A protein surface made largely of proline-rich loops poses an awkward chemical problem. Proline rings offer small nonpolar patches and no backbone NH, so a binder has to fit against shallow features while accommodating the polar and charged groups around them. The site studied here, on dethiobiotin synthetase from Cyanobacteriota, was such a surface, and the binder was a helical miniprotein of 90 residues.

Target sequence: MDYPTAYRFLTQQGQADPQDGEALLVRLSRGQPPIPGQITTVLLALKVVYEGLRGAPTLERDLANALYTLARDSRHWFEQGHRQGVDWPPLLGDDLRRISEAVGYIFADRWENIKAPL

Starting binder sequence: DSSEEYEEIRRELEEIIKKLSGKELAELVKKAGEKLSGKLSEIEKKVVEYTIRQLKKGNKSVLFSLLERAMEDSEYRIHKAILESVLGSQ

Here is the predicted structure of the unmutated complex.
């Protein structure tokens, strides 16, 4: 995956267009688990964007908005679904933590290996 | 090449889910969990239980999510154990 592809993917995911029923945030808002491979693709795209922005003093507002929305709204929908009794995959909470950490690494210009829980 | 290995395993899973019912697949998952009984973390026990529930509902796509996990550098044993049980049924 190259930088322009990762950029477009992330900005599309952050838009969370309700007509895009397969988008991660749309699925989570409906109490649906991610599609197989979807979390992996998001994390890969975040890594590619980090590498493309490394050392840069700024980032584009569209990207910043998408990154913020992915981190905030994914957690919001996960917590709402939990309160509503949605049967989430057991590792989904950790997956969303990994996404939030990757977003933080992009903003901080400092990437650490993201580990699954023990 | 891990991409080539992933696609090979994915194809094997696709063939198996055509042959086995969700109930039969759930039994294979139960056996994998029992084989590792006493060695599973609490989260790994939940993975077993969730996977069985999804398979009994007919949601066989859960196995492809497990494949994604098994291809990660993960300290969890259960994802690979489940896949080995399912793949070894053939």

All structures were predicted, and the effect of each change was inferred from how a model rated the interface, with nothing measured.

In the starting model, the binder's third helix laid I43, K46, V47 and Y50 against the target stretch from D87 to L91, and R53 paired with target D87. On the fourth helix, F64 and E68 met target P36 and G37, while R69 and E72 formed salt bridges with target D95 and R98, respectively. Binder E75 and Y76, in the following loop, reached the target's C-terminus. Each candidate was compared with the parent sequence, meaning the best design up to that point.

The first candidate, Y76A, scored above the starting design. The tyrosine in this binder loop had rested against target L91, P117 and L118, whereas alanine only grazed L118. Lost contact does not itself explain a gain, but the large ring may have crowded the target's C-terminal tail. Y76A was carried forward in the new parent sequence.

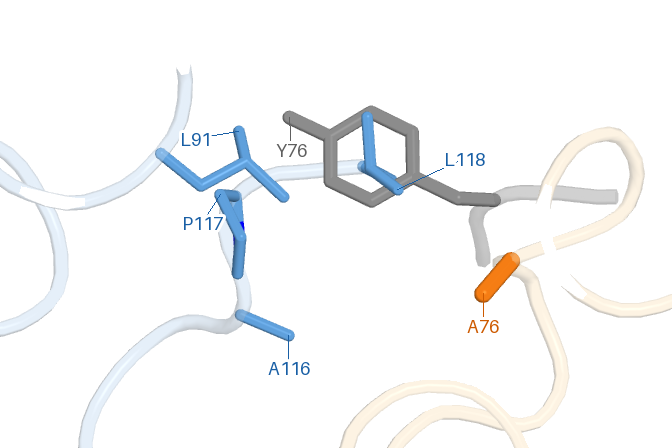
Y76A beside target L91, A116, P117 and L118, with the old side chain gray, the new one orange and target residues blue, as in all close-ups. In every panel, a dashed line is a polar contact in that particular model; the text goes by what most predictions agree on, which may be fewer bonds.

E68D, in the fourth helix, scored level with the parent sequence. Glutamate had lain against target G37, and aspartate, shorter by one methylene, formed a hydrogen bond to that glycine's backbone. The new bond brought no net benefit, and the change was not kept.

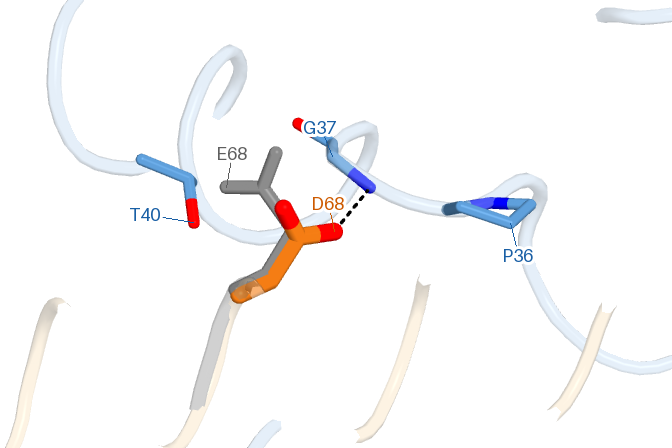
E68D with target P36, G37 and T40.

One helical turn along, E72V was computed to be neutral. Valine gave up the salt bridge to target R98 and just brushed target T40, while binder E68 gained contact with target P36. The ion pair appeared dispensable, as exposed ones often are when water competes for both charges.

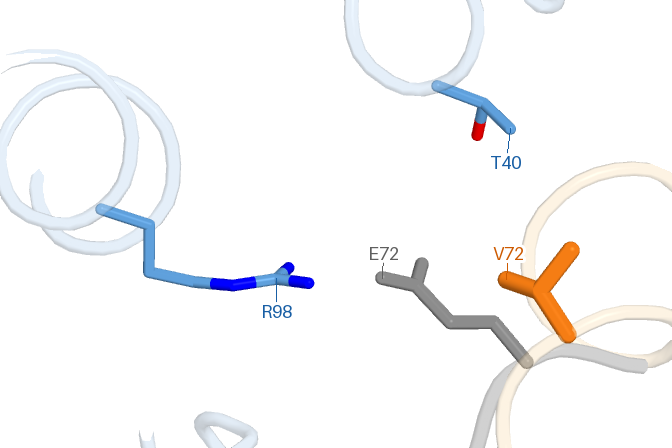
E72V with target T40 and R98.

Combining E68D with S74P left the score essentially unchanged. D68 again bonded to the backbone of target G37, and binder loop position 74 made no lasting contact as either serine or proline. Restricting the loop's backbone there offered no evident advantage.

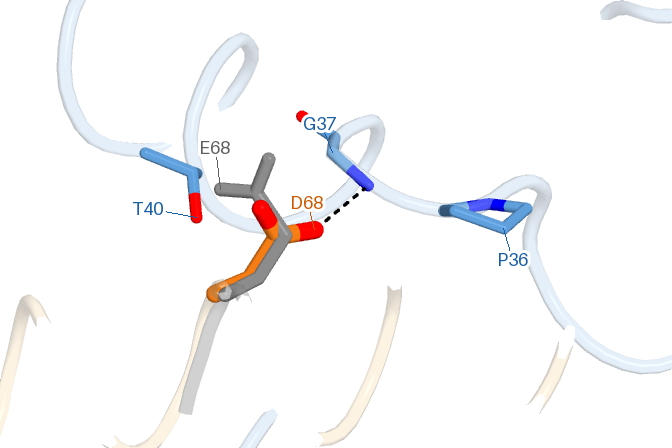
E68D, from the candidate that also carried S74P, with target P36, G37 and T40.

R53Q was computed to be unfavorable. Arginine on the third helix had formed a salt bridge with target D87, and the shorter, uncharged glutamine found no stable partner. Unlike the pair at position 72, this one seemed to matter, perhaps because it secured the edge of the patch covered by binder Y50.

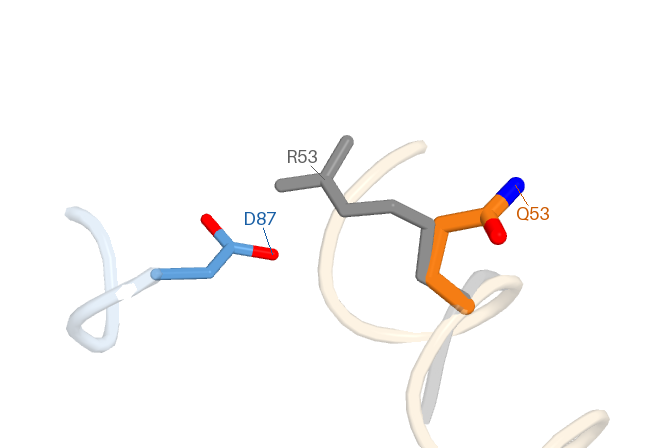
R53Q with target D87.

The candidate E72S scored about the same as the parent sequence. Serine dropped the bridge to target R98 without making a persistent contact of its own, and binder E68 again settled against target P36. This agreed with the valine result: position 72 did not need its charge.

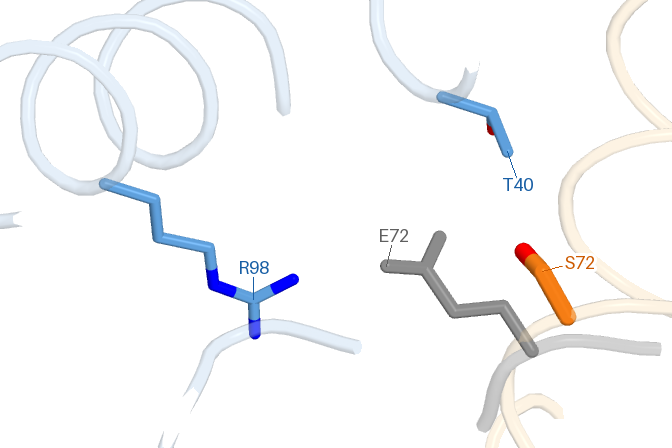
E72S with target T40 and R98.

D73K, a charge reversal in the binder loop, scored below the parent sequence. Aspartate had made only glancing contact with target A116 and L118. Lysine lost even that, although binder I43 now reached L118. These contacts explained little, and an effect on loop shape or local electrostatics remained a guess.

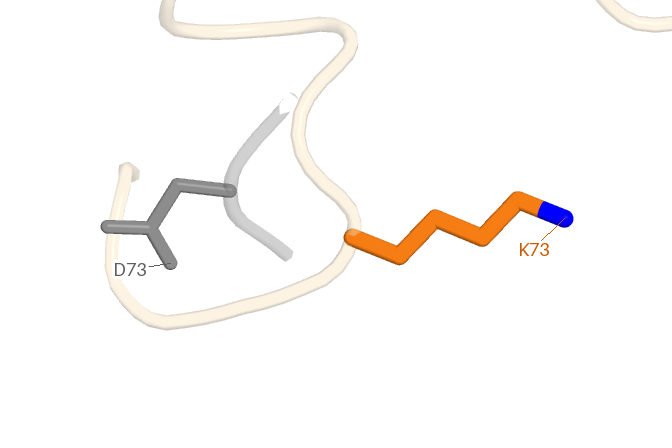
D73K, with the old binder laid onto the new pose and no target residue near enough to be drawn.

R69P was computed to be strongly unfavorable. The arginine had lain along target L91 and paired with target D95, despite the nearby positive charge of target R98. Proline touched target P117 instead, and the binder shifted. Its M71 met target R98 and P117 and made a backbone hydrogen bond with target K115, while its I43 and V47 left target P90. Proline both removed the arginine's interactions and probably distorted the fourth helix, so the two costs could not be separated.

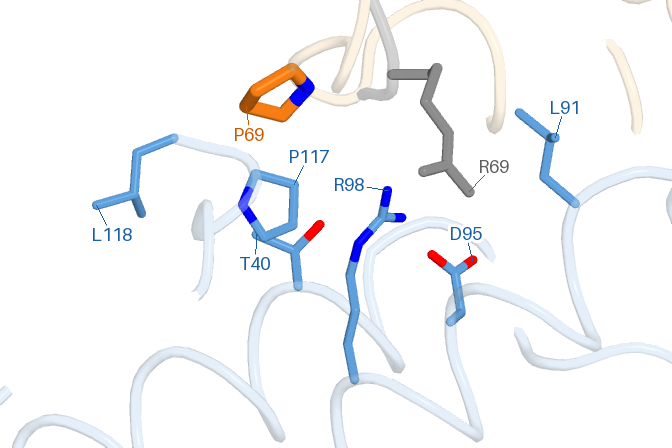
R69P with target T40, L91, D95, R98, P117 and L118.

With E75A, the score stayed about where it was. Both glutamate and alanine at this loop position merely skimmed target L118, suggesting that the carboxylate contributed little. The parent sequence still differed from the start only by Y76A.

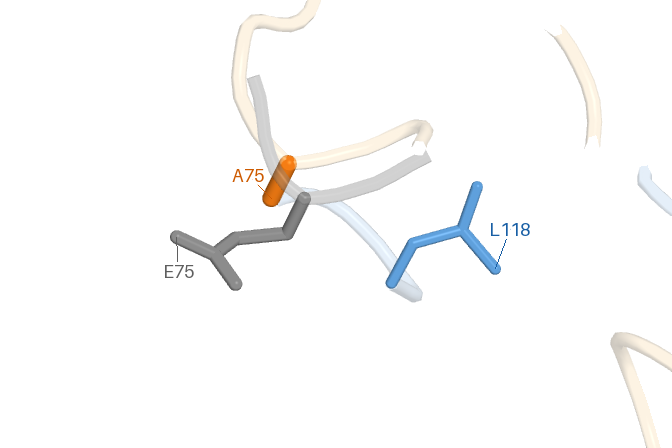
E75A with target L118.

V47A together with R69E scored far below the parent sequence. On the third helix, alanine retained only a trace of valine's contact with target P90. On the fourth, glutamate still lay against target L91 but lost the salt bridge, putting an acid where target D95 had previously met a base. Either the thinner packing or the reversed charge could have been responsible.

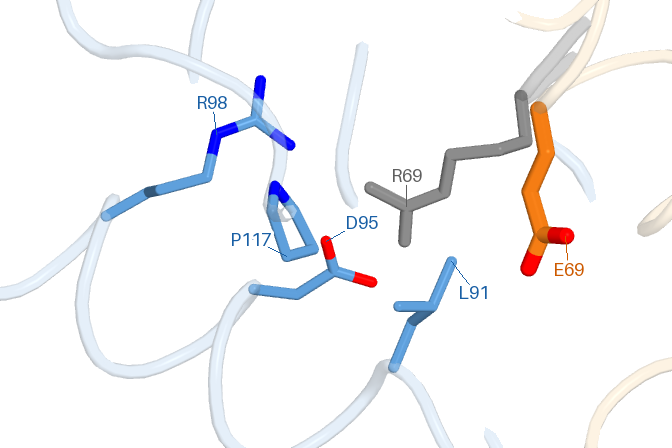
R69E, from the candidate that also carried V47A, with target L91, D95, R98 and P117.

Pairing E68D with E72T was computed to be favorable. D68 kept the contact with target G37 and now formed a hydrogen bond with target T40. T72 gave up the bridge to target R98 and lightly touched the same threonine. E68D alone had been neutral and E72T was never tried alone, so the gain belonged to the pair. Plausibly, a compact neighbor let the aspartate reach the T40 hydroxyl. Both changes joined Y76A in the parent sequence.

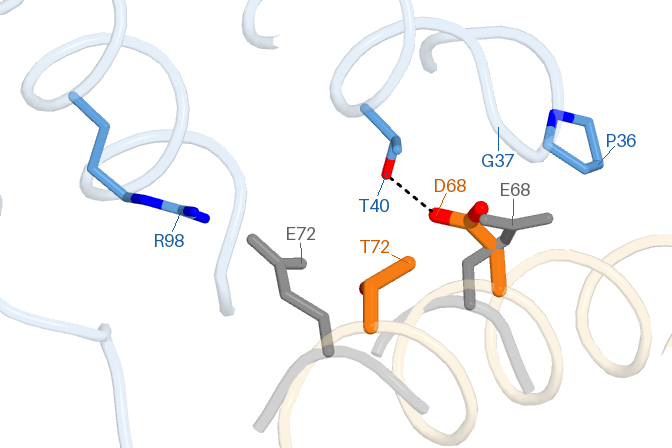
E68D and E72T with target P36, G37, T40 and R98.

T72L scored below this new parent sequence. The light contact with target T40 was exchanged for an equally light one with target R98. Leucine may have suited this polar corner poorly, being bulkier than serine, valine or threonine and unable to pair with arginine as glutamate had.

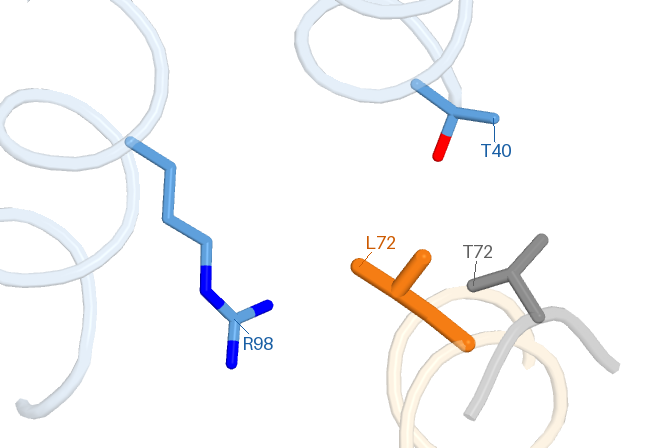
T72L with target T40 and R98.

Y50K was computed to be highly unfavorable. The tyrosine on the third helix had spanned target D87, W88, P89 and P90, and with lysine the model could no longer place the binder reliably. Aromatic faces stack well against proline rings, and a flexible, charged chain presumably could not supply that surface, even with an aspartate nearby.

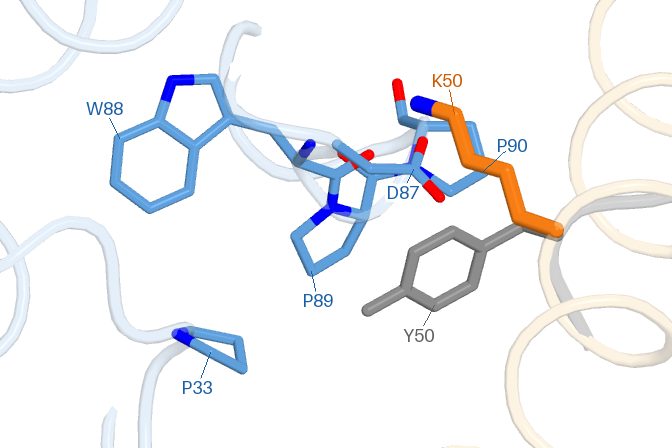
Y50K, with the variant laid onto the earlier design's pose, beside target P33, D87, W88, P89 and P90.

F64E made no appreciable difference to the score. Phenylalanine on the fourth helix had leaned on target P36, and glutamate did so too, probably through its methylenes. This proline contact therefore did not seem to require an aromatic ring. The parent sequence kept F64.

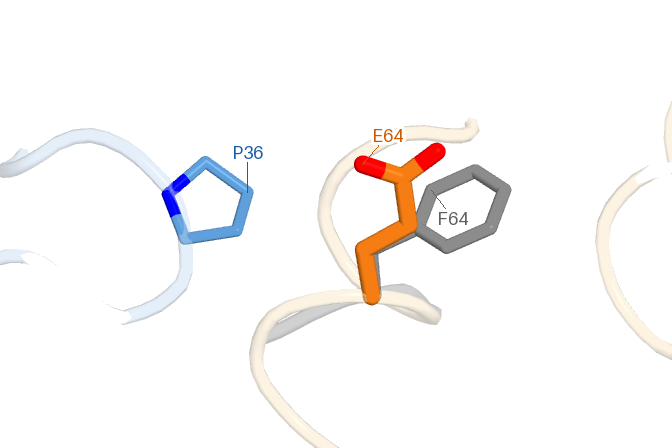
F64E with target P36.

The candidate carrying V47L and H79M scored below the parent sequence. Valine had touched both target P90 and L91, but leucine met only P90. Methionine, in the fifth helix, lost histidine's faint contacts with target L91 and L118. Binder I43 also came away from P90, and binder D68 from target G37. The binder seemed to sit less snugly, though neither change could be singled out.

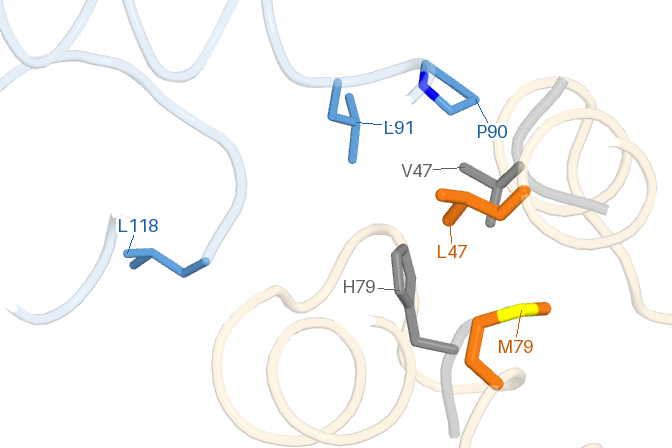
V47L and H79M with target P90, L91 and L118.

Y50V combined with S61L was computed to be very unfavorable. Valine removed the ring that had covered target D87 through P90, and leucine replaced a fourth-helix serine at the fringe of target P36. No dependable binding arrangement emerged, so new contacts could not be read. The result was consistent with a need for the tyrosine, as Y50K had suggested, but S61L may have contributed.

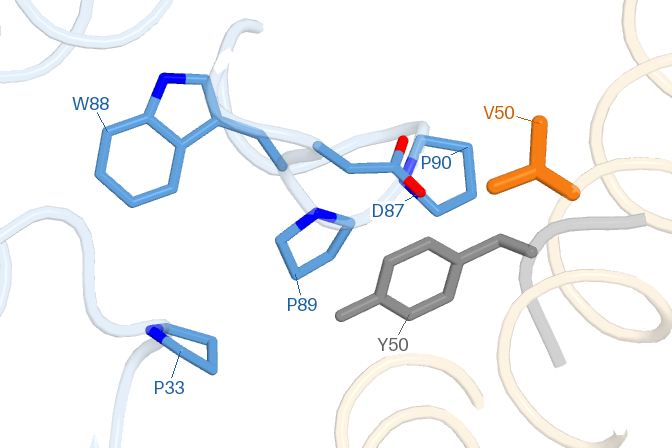
Y50V, from the candidate that also carried S61L, with target P33, D87, W88, P89 and P90.

Together, S65I and E75L scored far below the parent sequence. Isoleucine on the fourth helix pressed against target P36, which serine had only approached, and leucine in the loop skimmed target L118 much as glutamate had. The contacts gave no clear reason for so large a loss. Crowding at P36 was possible, but neither change was tested separately.

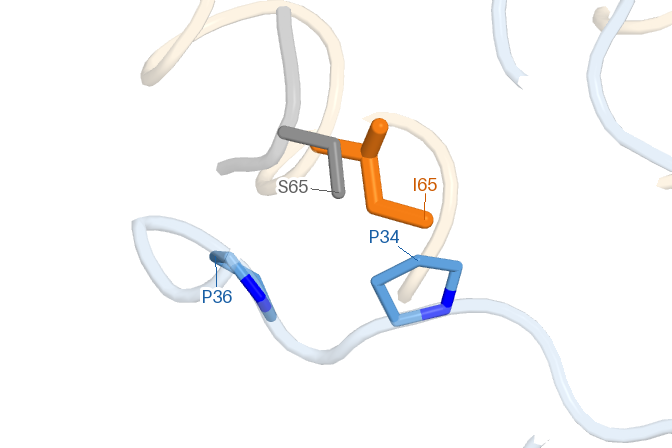
S65I, from the candidate that also carried E75L, with target P34 and P36.

K46M with D68L was also computed to be strongly unfavorable. Methionine preserved lysine's contact with target P90. Leucine lay against target P36, losing both the contact with G37 and the hydrogen bond to T40. That lost polar interaction was the more visible explanation, although removing the charge at binder position 46 could also have been costly.

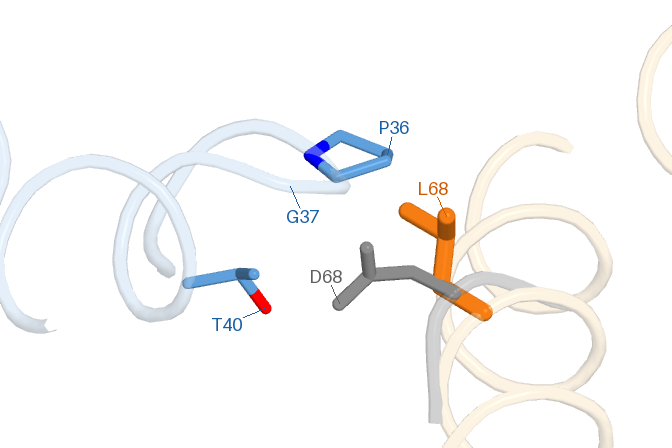
D68L, from the candidate that also carried K46M, with target P36, G37 and T40.

The best design overall carried E68D, E72T and Y76A. It scored far above the starting design, and its interface was predicted with confidence.

Final binder sequence: DSSEEYEEIRRELEEIIKKLSGKELAELVKKAGEKLSGKLSEIEKKVVEYTIRQLKKGNKSVLFSLLDRAMTDSEARIHKAILESVLGSQ

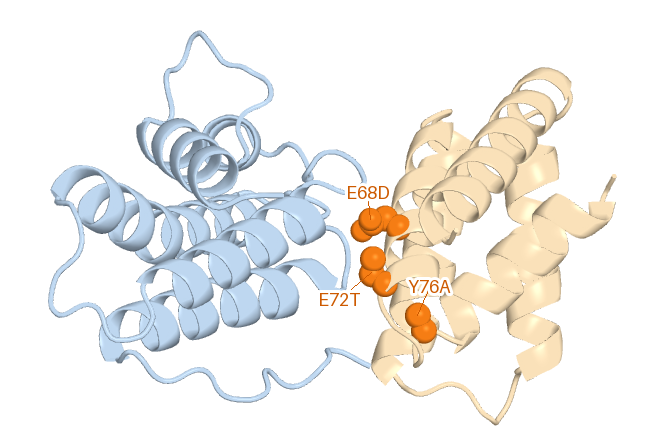
The whole final complex, with the target pale blue, the binder pale orange and the side chains that differ from the start as orange spheres.

Taken together, the predictions favored a binder centered on the target's D87 to L91 stretch, with a broad aromatic side chain at binder position 50 and an arginine at 53 to meet D87. Binder I43, V47 and the aliphatic part of K46 completed the packing around target P90 and L91, while R69 lay on L91 and paired with D95. The evidence for keeping K46 and V47 came only from combined changes, and I43 was never varied. Near target G37 and T40, the preferred arrangement was aspartate at binder position 68 together with threonine at 72, and beside the target's C-terminus, alanine at 76 was preferred to tyrosine. Binder positions 64 and 75 tolerated glutamate and alanine, respectively, and no salt bridge to target R98 was needed. The predictions argued against losing the ring at 50 or the charge at 53, and against proline at 69, leucine at 72 or lysine at 73. More tentatively, they disfavored an acid facing target D95 and new branched nonpolar side chains around target P36.